The starting design was an antibody Fv set against a helix-turn-helix transcriptional regulator from Actinomycetes. All structures, and the effect of every sequence change, were inferred by computational prediction rather than measured.

Target sequence: MPFPQLTDREREVLDLLAQGLDNASIARRLVLSEKTVRNRVGEVLAKLRARSRAEAVALARDAGLGSGTGTGTAPGRASGPA

Starting design: VH: QVQLVQSGAEVKKPGSSVKVSCKASGGSSSDLLISWVRQAPGQGLEWMGWIVVIFKVPNYAQKFQGRVIITADESSNTAYMELNSLKSEDTAVYYCAKAQLYFNDYEMTFGEGGLEIWGQGTMVTVSS VL: DIVLTQTPLSLPVSLGDQASISCRSSQSLLGSNGNTYLHWYLQKPGQSPKLLIYKVSNRASGVPDRFSGSGSGTDFTLKISRVEAEDLGVYFCSQNLNFQEYTFGAGTKLELK

In silico complex, binder last:
């Protein structure tokens, strides 16, 4: 099981990050405020000891997360096939 | 300009605990990434761990895992470091220091600029 | 653990001298993003450390241009072109290549002859 330091909900957030969703898209998907999502993303990065969102996404994808694709990716951010 | 103000000096007996506070003023709580570093008399600097005030998850140096508890209170912009089961070798000045944290809806990055702002230090003396 | 070795441990100077302090890392401090995570601090007697240089060569806010940093990989240097009295104290190099493995050199005491 990858990332045993994460709860199931935290792994869900990480999977959505690995799919390429931005915070607004995650917030819509999980029915949370953007502030709550930002804090959840920060908590996930801290638990992974990832210096950046990009590092966390790379770690997650290498472990097999993010098999889906993020539709509705916001303009102005990097997004790509996993 | 962010300033970090720490609680006052403490004299403790072996086996007890100490909790040092670090209050940030003059800035926003949303970018407060706080590390704890100690310095025994005549010795170098030793990193203990960090927390982001608005997140719930601290990170600890392996040496201190199990003895240190780092917490934060967002409403007061304050971080805390508690060290348990004190021994004489824990006598040191304990510093809090702010590292760089940047985020927006697409990015979040930690610690790119070193420890840029330091508290004044808190002397903790452990003696019987 | 990434070990930082500073030389010299004590550096006696006269005011106006040039000073040079070395920091050697047990492994490269180059991150995958191209940044090198080596920093320099000054601790004056009775004071907290203060950041001087971050990521090898970037001066922190308010740091005079007589301070410069250089180096790459494992070998780094802090130079002071003309030492002033306020520059006396202990200089530490530090690394945070792996965020959780923040370590410091043992320090170099810059002191008057």
């Amino acid at each position: 099981m990858p990332f045993p330091q994460l709860t199931d909900r935290e792994r869900e957030v990480l999977d959505l990050l690995a799919q390429g969703l931005d915070n607004a898209s995650i917030a819509r998907r999980l029915v949370l405020s953007e502030k709550t999502v930002r804090n959840r993303v920060g908590e996930v990065l801290a638990k992974l000891r990832a210096r950046s969102r990009a590092e966390a996404v790379a770690l997650a994808r290498d472990a097999g997360l993010g098999s889906g694709t993020g539709t509705g990716t916001a303009p102005g951010r990097a997004s790509g096939p996993a | 300009q962010v300033q970090l103000v720490q609680s006052g000096a403490e004299v403790k007996k072996p086996g007890s605990s100490v909790k040092v506070s670090c209050k940030a003023s003059g800035g926003s709580s949303s970018d407060l990434l706080i590390s704890w570093v100690r310095q025994a008399p005549g010795q170098g600097l030793e990193w203990m761990g960090w927390i982001v005030v608005i997140f719930k998850v601290p990170n600890y140096a392996q040496k201190f895992q199990g003895r240190v508890i780092i917490t934060a209170d967002e409403s007061s912009n304050t971080a805390y470091m508690e060290l348990n089961s004190l021994k004489s070798e824990d006598t040191a000045v304990y510093y809090c220091a702010k590292a760089q944290l940047y985020f927006n809806d697409y990015e979040m990055t930690f610690g790119e600029g070193g420890l840029e702002i330091w508290g004044q230090g808190t002397m903790v003396t452990v003696s019987s | 653990d990434i070990v930082l070795t500073q030389t010299p441990l004590s550096l006696p100077v006269s005011l106006g001298d040039q000073a040079s302090i070395s920091c050697r890392s047990s492994q490269s401090l180059l991150g995958s993003n191209g940044n090198t995570y080596l920093h320099w601090y000054l601790q004056k007697p009775g004071q907290s450390p203060k950041l001087l240089i971050y990521k090898v060569s970037n001066r922190a806010s308010g740091v005079p241009d007589r301070f410069s940093g250089s180096g790459s990989g494992t070998d780094f240097t802090l130079k002071i072109s003309r030492v002033e009295a306020e520059d006396l104290g202990v200089y530490f190099c530090s690394q945070n290549l792996n965020f959780q493995e923040y370590t410091f050199g043992a320090g170099t005491k810059l002191e008057l002859k």

Numbering runs sequentially along each chain; H: and L: mark the antibody's heavy and light chains, and unprefixed residues belong to the target. CDR-H2 lay across the helical stretch from Asn39 to Lys47, while CDR-H3 reached from Asp22 and Asn23 to the loop running from Arg49 to Ser52. In that loop, Arg51 formed a salt bridge with H:Glu112 and also met H:Phe110, CDR-L1 and CDR-L3. Each step modified the best design so far, called the current lead.

The first step combined H:Trp50→Met and H:Lys56→Asn in CDR-H2 with H:Thr109→Glu in CDR-H3. The tryptophan had rested on Ala46 and the threonine on Ser52, while the lysine had no lasting contact. The variant was predicted to bind less avidly than the starting design. H:Met50 and H:Asn56 did not engage the target, H:Glu109 only grazed Arg51, and neighbouring hydrogen bonds to Ala46 and Arg49 disappeared. Removing the broad indole ring may have loosened this region, although no replacement was tested alone.

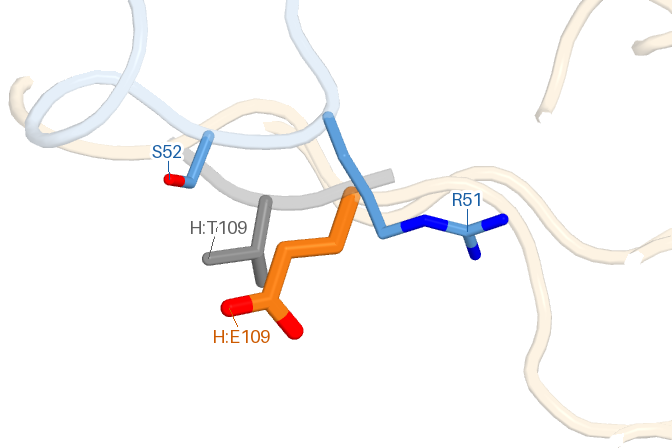
H:Thr109→Glu beside Arg51 and Ser52, with the old side chain in gray, the new one in orange and target residues in blue. Each close-up shows one of several predicted models, with close polar atoms joined by dashes; a bond that most other predictions lack is treated as absent in the text.

Next came H:Phe55→Tyr in CDR-H2, where the ring had covered Asn39, Gly42 and Glu43, together with H:Tyr106→Phe in CDR-H3, where it had leaned on Asp22. Introducing the pair gave looser predicted binding. H:Tyr55 no longer reached Asn39, and H:Phe106 left Asp22 and merely brushed Arg53. Either the added hydroxyl or the deleted one could have unsettled its ring.

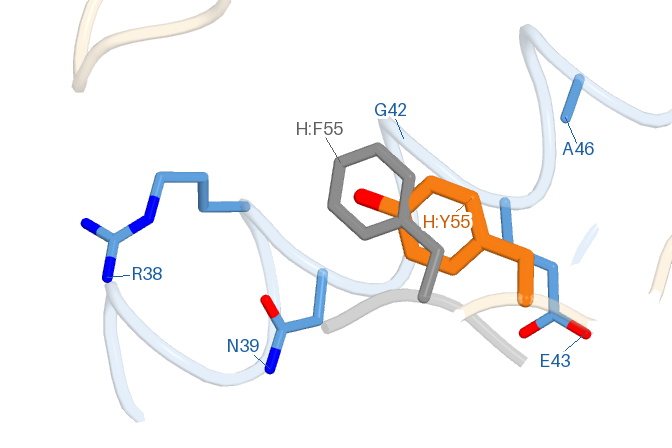
H:Phe55→Tyr with Arg38, Asn39, Gly42, Glu43 and Ala46.

The following step made H:Asn104→Asp and H:Met108→Tyr in CDR-H3. The asparagine had skimmed Asn23; the methionine had lain against Gly42 and Leu45, with a main-chain hydrogen bond to Arg53. This variant was expected to bind more strongly and became the current lead. H:Asp104 stood clear of the target, whereas H:Tyr108 covered Gly42 and hydrogen-bonded to Asn39. H:Tyr106 also settled against Asn23 and formed hydrogen bonds with it. Glycine leaves room for a flat ring against a helix, which plausibly suited tyrosine, but the gain belonged to the pair.

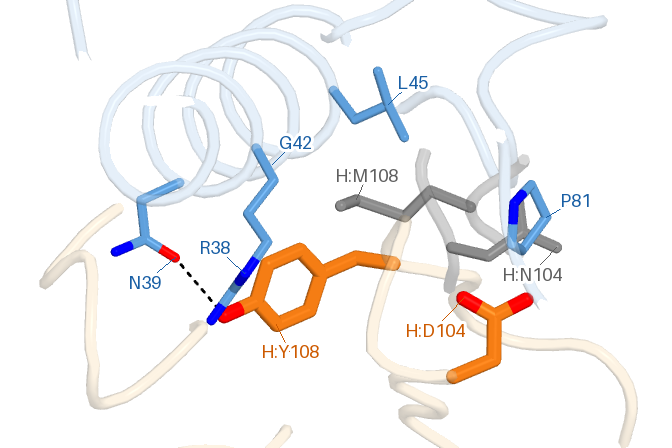
H:Met108→Tyr and H:Asn104→Asp with Arg38, Asn39, Gly42, Leu45 and Pro81.

Binding was then examined for H:Phe55→Leu with H:Phe110→Arg. The first ring had spanned Asn39, Gly42 and Glu43, and the second, in CDR-H3, had contacted Leu45 and Arg51. The predicted result was a large loss, and the variant could not be placed reliably on the target. Removing both rings while adding positive charge near Arg51 was a possible cause.

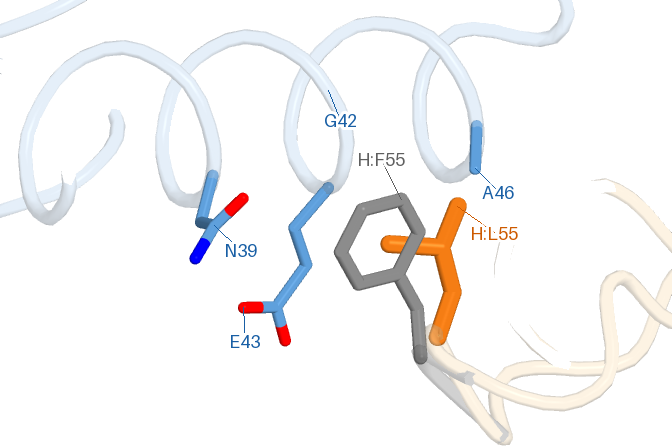
H:Phe55→Leu, laid onto the earlier design's pose, with Asn39, Gly42, Glu43 and Ala46.

H:Glu107→Lys reversed the charge of a CDR-H3 residue that had lain along Arg53 in a salt bridge. The model indicated that the variant would bind less avidly than the current lead. The lysine did not hold on to the target, and H:Tyr106 lost its hold on Asn23, although H:Tyr108 found new contacts. Exchanging attraction to Arg53 for repulsion was the likely reason.

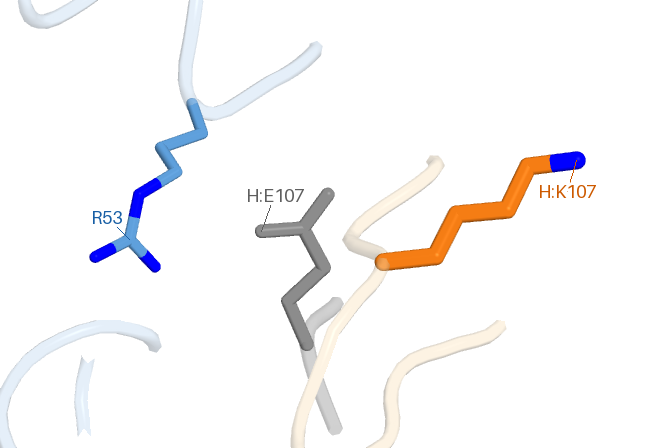
H:Glu107→Lys beside Arg53.

The next step joined H:Ile54→Lys in CDR-H2, H:Glu107→Asp, and L:Tyr37→Ala in CDR-L1. The isoleucine had been out of contact, the glutamate paired with Arg53, and the tyrosine set against Arg51. With these introduced, predicted binding tightened, and all were carried forward. H:Asp107 kept the salt bridge, H:Lys54 just reached Asn39, and L:Ala37 did not touch the target. H:Glu112 moved against Arg51, while L:Asn96 lost its hydrogen bond to that residue and H:Trp50 lost contact with Arg49. Removing the tyrosine may have let the acid fit more closely, but the individual contributions were unresolved.

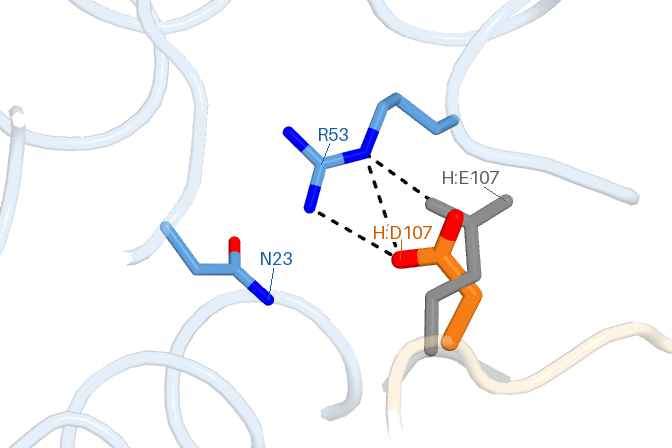
H:Glu107→Asp with Asn23 and Arg53.

L:Asn96→Glu then changed a CDR-L3 residue that no longer had a persistent contact. Stronger binding was forecast, and the variant became the current lead. The glutamate formed a salt bridge with Arg51, and its main chain regained the hydrogen bond. Arginine spreads its charge over a group wide enough for several partners, so an acid from each chain probably held it better than H:Glu112 alone.

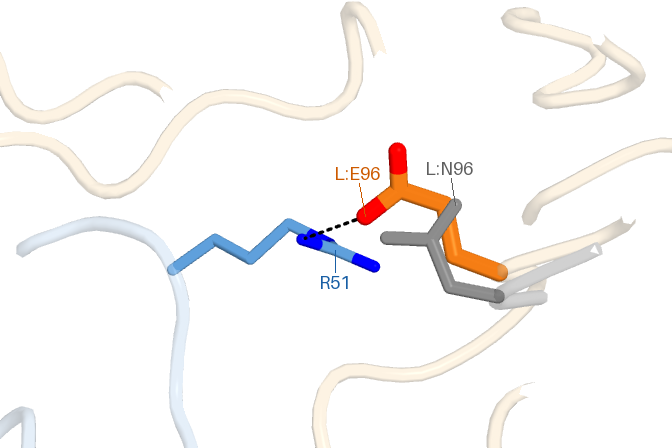
L:Asn96→Glu beside Arg51.

H:Glu112→Gln was examined next, neutralizing the CDR-H3 residue that had rested against Arg51 in a salt bridge. The computed result was a large loss of binding. Glutamine still touched the arginine but could not form the ion pair. Because the two side chains are nearly identical in shape, the charge itself appeared to matter, even with L:Glu96 present.

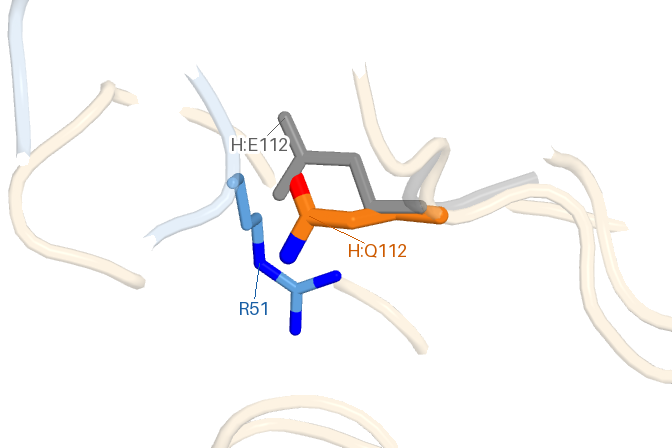
H:Glu112→Gln beside Arg51.

H:Phe110→Gln was combined with L:Phe99→Tyr in CDR-L3. The heavy-chain ring had contacted Leu45, Ala46 and Arg51, and the light-chain ring Arg49 and Arg51. The variant was predicted to bind far less avidly. H:Gln110 kept the main-chain hydrogen bond and contact with Arg51 but gave up Leu45 and Ala46. L:Tyr99 shifted to Ala50, Glu55 and Leu59, and other heavy-chain contacts rearranged. A polar amide probably covered the nonpolar patch poorly, though the displaced tyrosine may also have contributed.

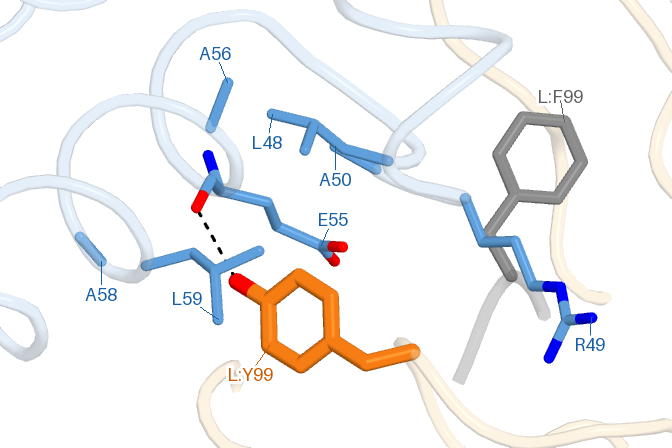
L:Phe99→Tyr, with the old binder laid onto the new pose, near Leu48, Arg49, Ala50, Glu55, Ala56, Ala58 and Leu59.

Another step introduced H:Pro58→Lys in CDR-H2, H:Asp107→Tyr and H:Tyr108→His. The proline had no regular contact, the aspartate had paired with Arg53, and the tyrosine had engaged Asn39 and Gly42. Predicted binding became much looser, and no dependable arrangement of the complex emerged. Losing the acid opposite Arg53 may have contributed, but could not be separated from the other replacements.

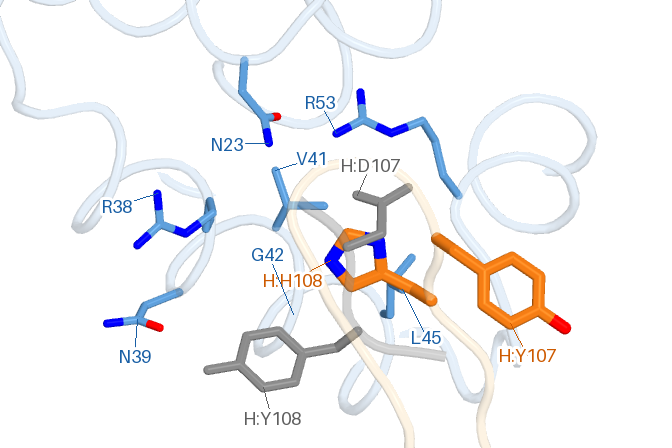
H:Tyr108→His and H:Asp107→Tyr, laid onto the earlier design's pose, with Asn23, Arg38, Asn39, Val41, Gly42, Leu45 and Arg53.

H:Thr109→Asn replaced a residue that by then only grazed Arg51. The variant was expected to bind more weakly than the current lead. Asparagine made glancing contact with Arg51 and Ser52, and H:Tyr108 lost its hydrogen bond to Asn39, while bonds to Ala46 and Arg49 returned elsewhere. The branched threonine may have helped shape the loop, which would also fit the earlier glutamate variant.

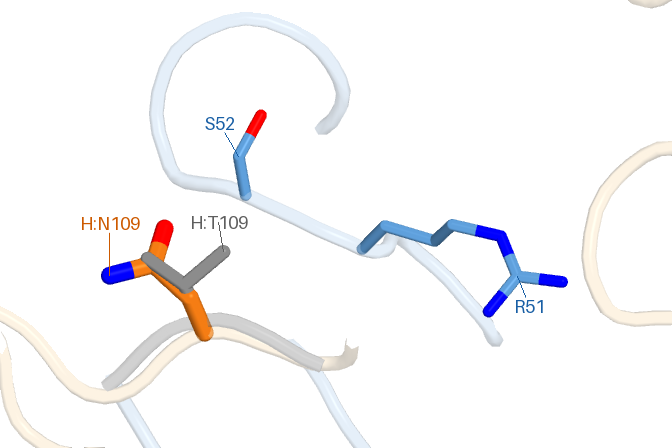
H:Thr109→Asn beside Arg51 and Ser52.

Binding was next examined for H:Asp107→Glu, H:Phe110→Arg and, in CDR-L3, L:Asn98→Asp. The aspartate had paired with Arg53, the phenylalanine had covered Leu45, Ala46 and Arg51, and the asparagine's main chain had bonded to Arg51. The prediction was a large loss, with the binder's position left uncertain. Since earlier leads had accommodated H:Glu107, suspicion fell mainly on H:Arg110, which brought charge to a nonpolar patch beside another arginine. It was never tested alone.

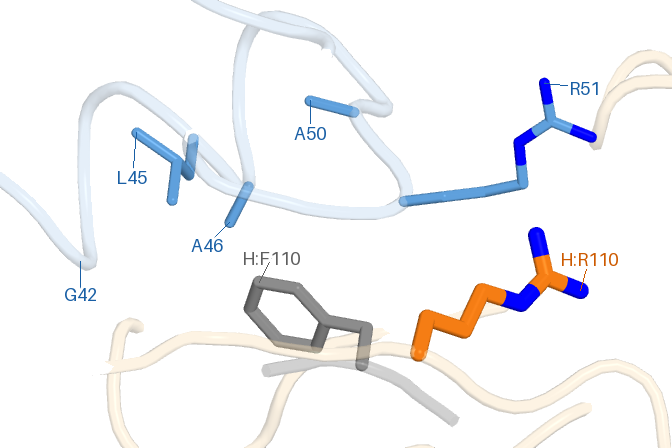
H:Phe110→Arg with Gly42, Leu45, Ala46, Ala50 and Arg51.

H:Asp107→Asn substituted an amide for the carboxylate that had paired with Arg53. The variant was predicted to bind far less avidly than the current lead. Asparagine still touched Arg53 and hydrogen-bonded to it, but H:Tyr106 lost contacts with Asn23 and Arg53, and new hydrogen bonds elsewhere did not compensate. Together with the lysine result, this suggested that the position needed negative charge, perhaps partly to steady the adjacent tyrosine.

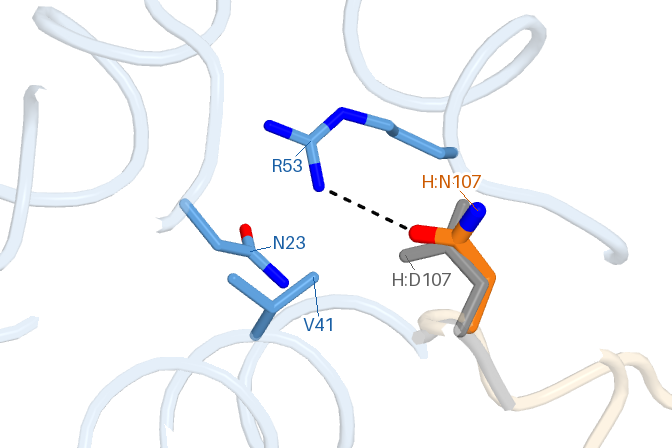
H:Asp107→Asn with Asn23, Val41 and Arg53.

H:Tyr108→Gln exchanged the residue that had covered Gly42 and bonded to Asn39. Introducing it greatly loosened the modelled binding. Glutamine hydrogen-bonded to the main chain of Gly42 but kept neither original interaction, and H:Tyr106 let go of Asn23. Tyrosine apparently offered a combination of flat surface and polar reach that the methionine, histidine and glutamine variants had not matched.

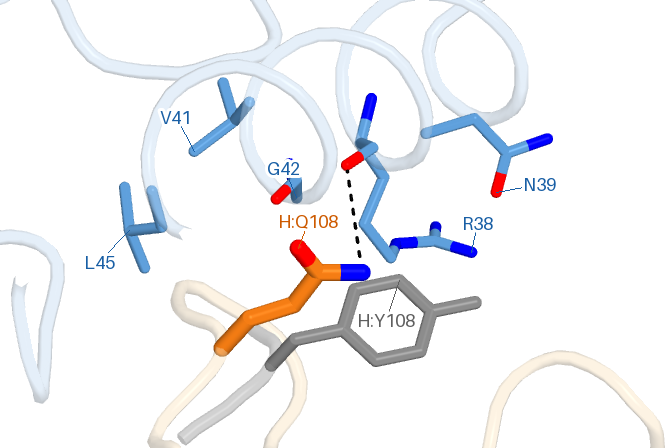
H:Tyr108→Gln with Arg38, Asn39, Val41, Gly42 and Leu45.

L:Phe99→Leu altered the side chain lying against Arg49 and Arg51. Much weaker binding was expected for this variant. Leucine still touched both arginines, and the only contact lost was between H:Tyr108 and Gly42, so the contacts did little to explain the size of the effect. An aromatic face can interact favorably with arginine in a way leucine cannot, although the earlier tyrosine variant suggested that the ring's placement also mattered.

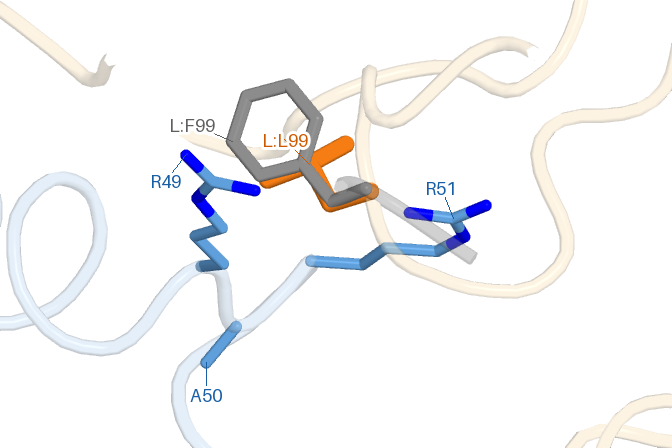
L:Phe99→Leu with Arg49, Ala50 and Arg51.

H:Leu101→Met was examined at a CDR-H3 position that did not engage the target. The result was a predicted gain in binding, and the variant became the current lead. Methionine also stayed away from the target, so the contacts offered no explanation; an indirect effect on the loop's shape was possible.

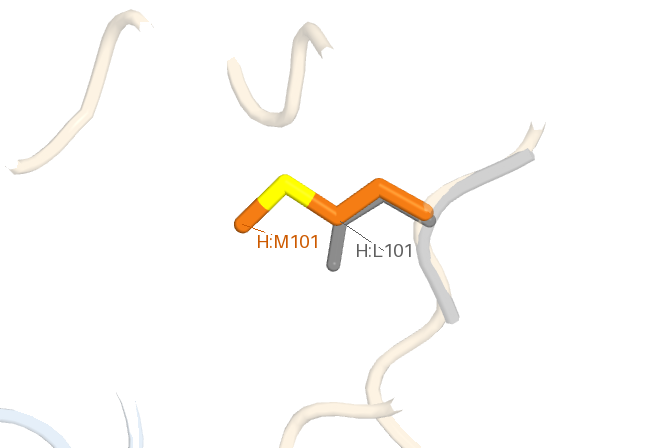
H:Leu101→Met, with no target residue close enough to be drawn.

H:Phe55→Lys was paired with L:Phe99→Leu, replacing the rings that had lain over Asn39, Gly42 and Glu43 and over Arg49, Ala50 and Arg51, respectively. The variant was predicted to bind far less avidly, and the model found no convincing placement for it. The leucine replacement had already been costly alone, so the share due to lysine was unknown.

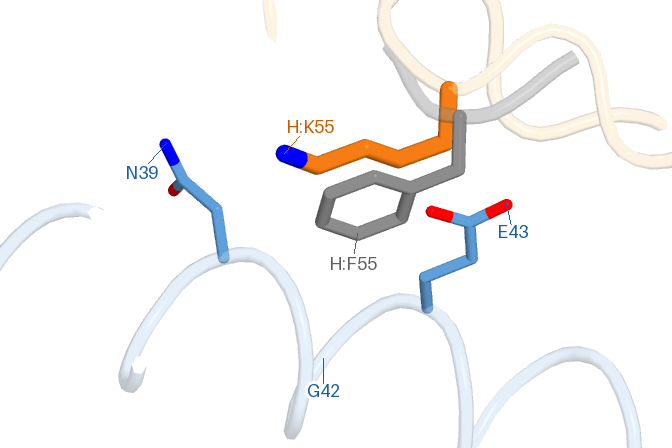
H:Phe55→Lys, laid onto the earlier design's pose, with Asn39, Gly42 and Glu43.

The best design overall carried H:Ile54→Lys, H:Leu101→Met, H:Asn104→Asp, H:Glu107→Asp, H:Met108→Tyr, L:Tyr37→Ala and L:Asn96→Glu. Its interface was modelled with confidence, and its predicted binding was far stronger than that of the starting design.

Final design: VH: QVQLVQSGAEVKKPGSSVKVSCKASGGSSSDLLISWVRQAPGQGLEWMGWIVVKFKVPNYAQKFQGRVIITADESSNTAYMELNSLKSEDTAVYYCAKAQMYFDDYDYTFGEGGLEIWGQGTMVTVSS VL: DIVLTQTPLSLPVSLGDQASISCRSSQSLLGSNGNTALHWYLQKPGQSPKLLIYKVSNRASGVPDRFSGSGSGTDFTLKISRVEAEDLGVYFCSQELNFQEYTFGAGTKLELK

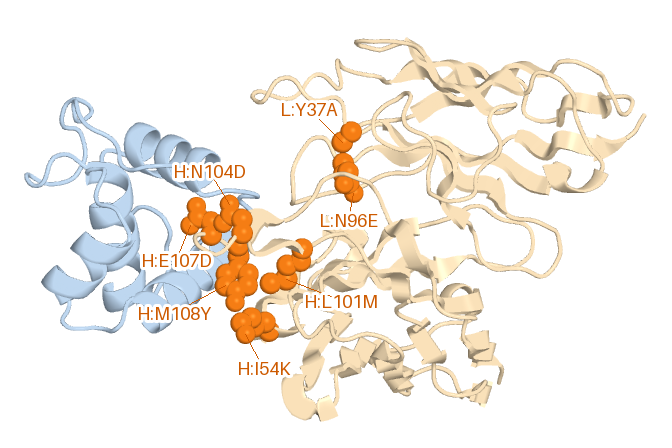
The whole final complex, with the target in pale blue, the binder in pale orange and side chains that differ from the start as orange spheres.

The predictions favored, most clearly, acids facing the target's arginines: H:Glu112 and L:Glu96 at Arg51, and H:Asp107 at Arg53, where glutamate also formed the salt bridge. They also favored aromatic side chains, with H:Tyr108 over Gly42 and reaching Asn39, and L:Phe99 against Arg49 to Arg51. The same appeared true of H:Phe110 at Leu45, Ala46 and Arg51 and of H:Phe55 along Asn39 to Glu43, though these were replaced only in combinations. H:Tyr106 at Asn23 and the loop residue H:Thr109 seemed worth retaining. The changes to avoid, on these predictions, were turning the arginine-facing acids into amides, placing positive charge beside Arg51 or Arg53, and trading the interface rings for aliphatic or flexible polar side chains.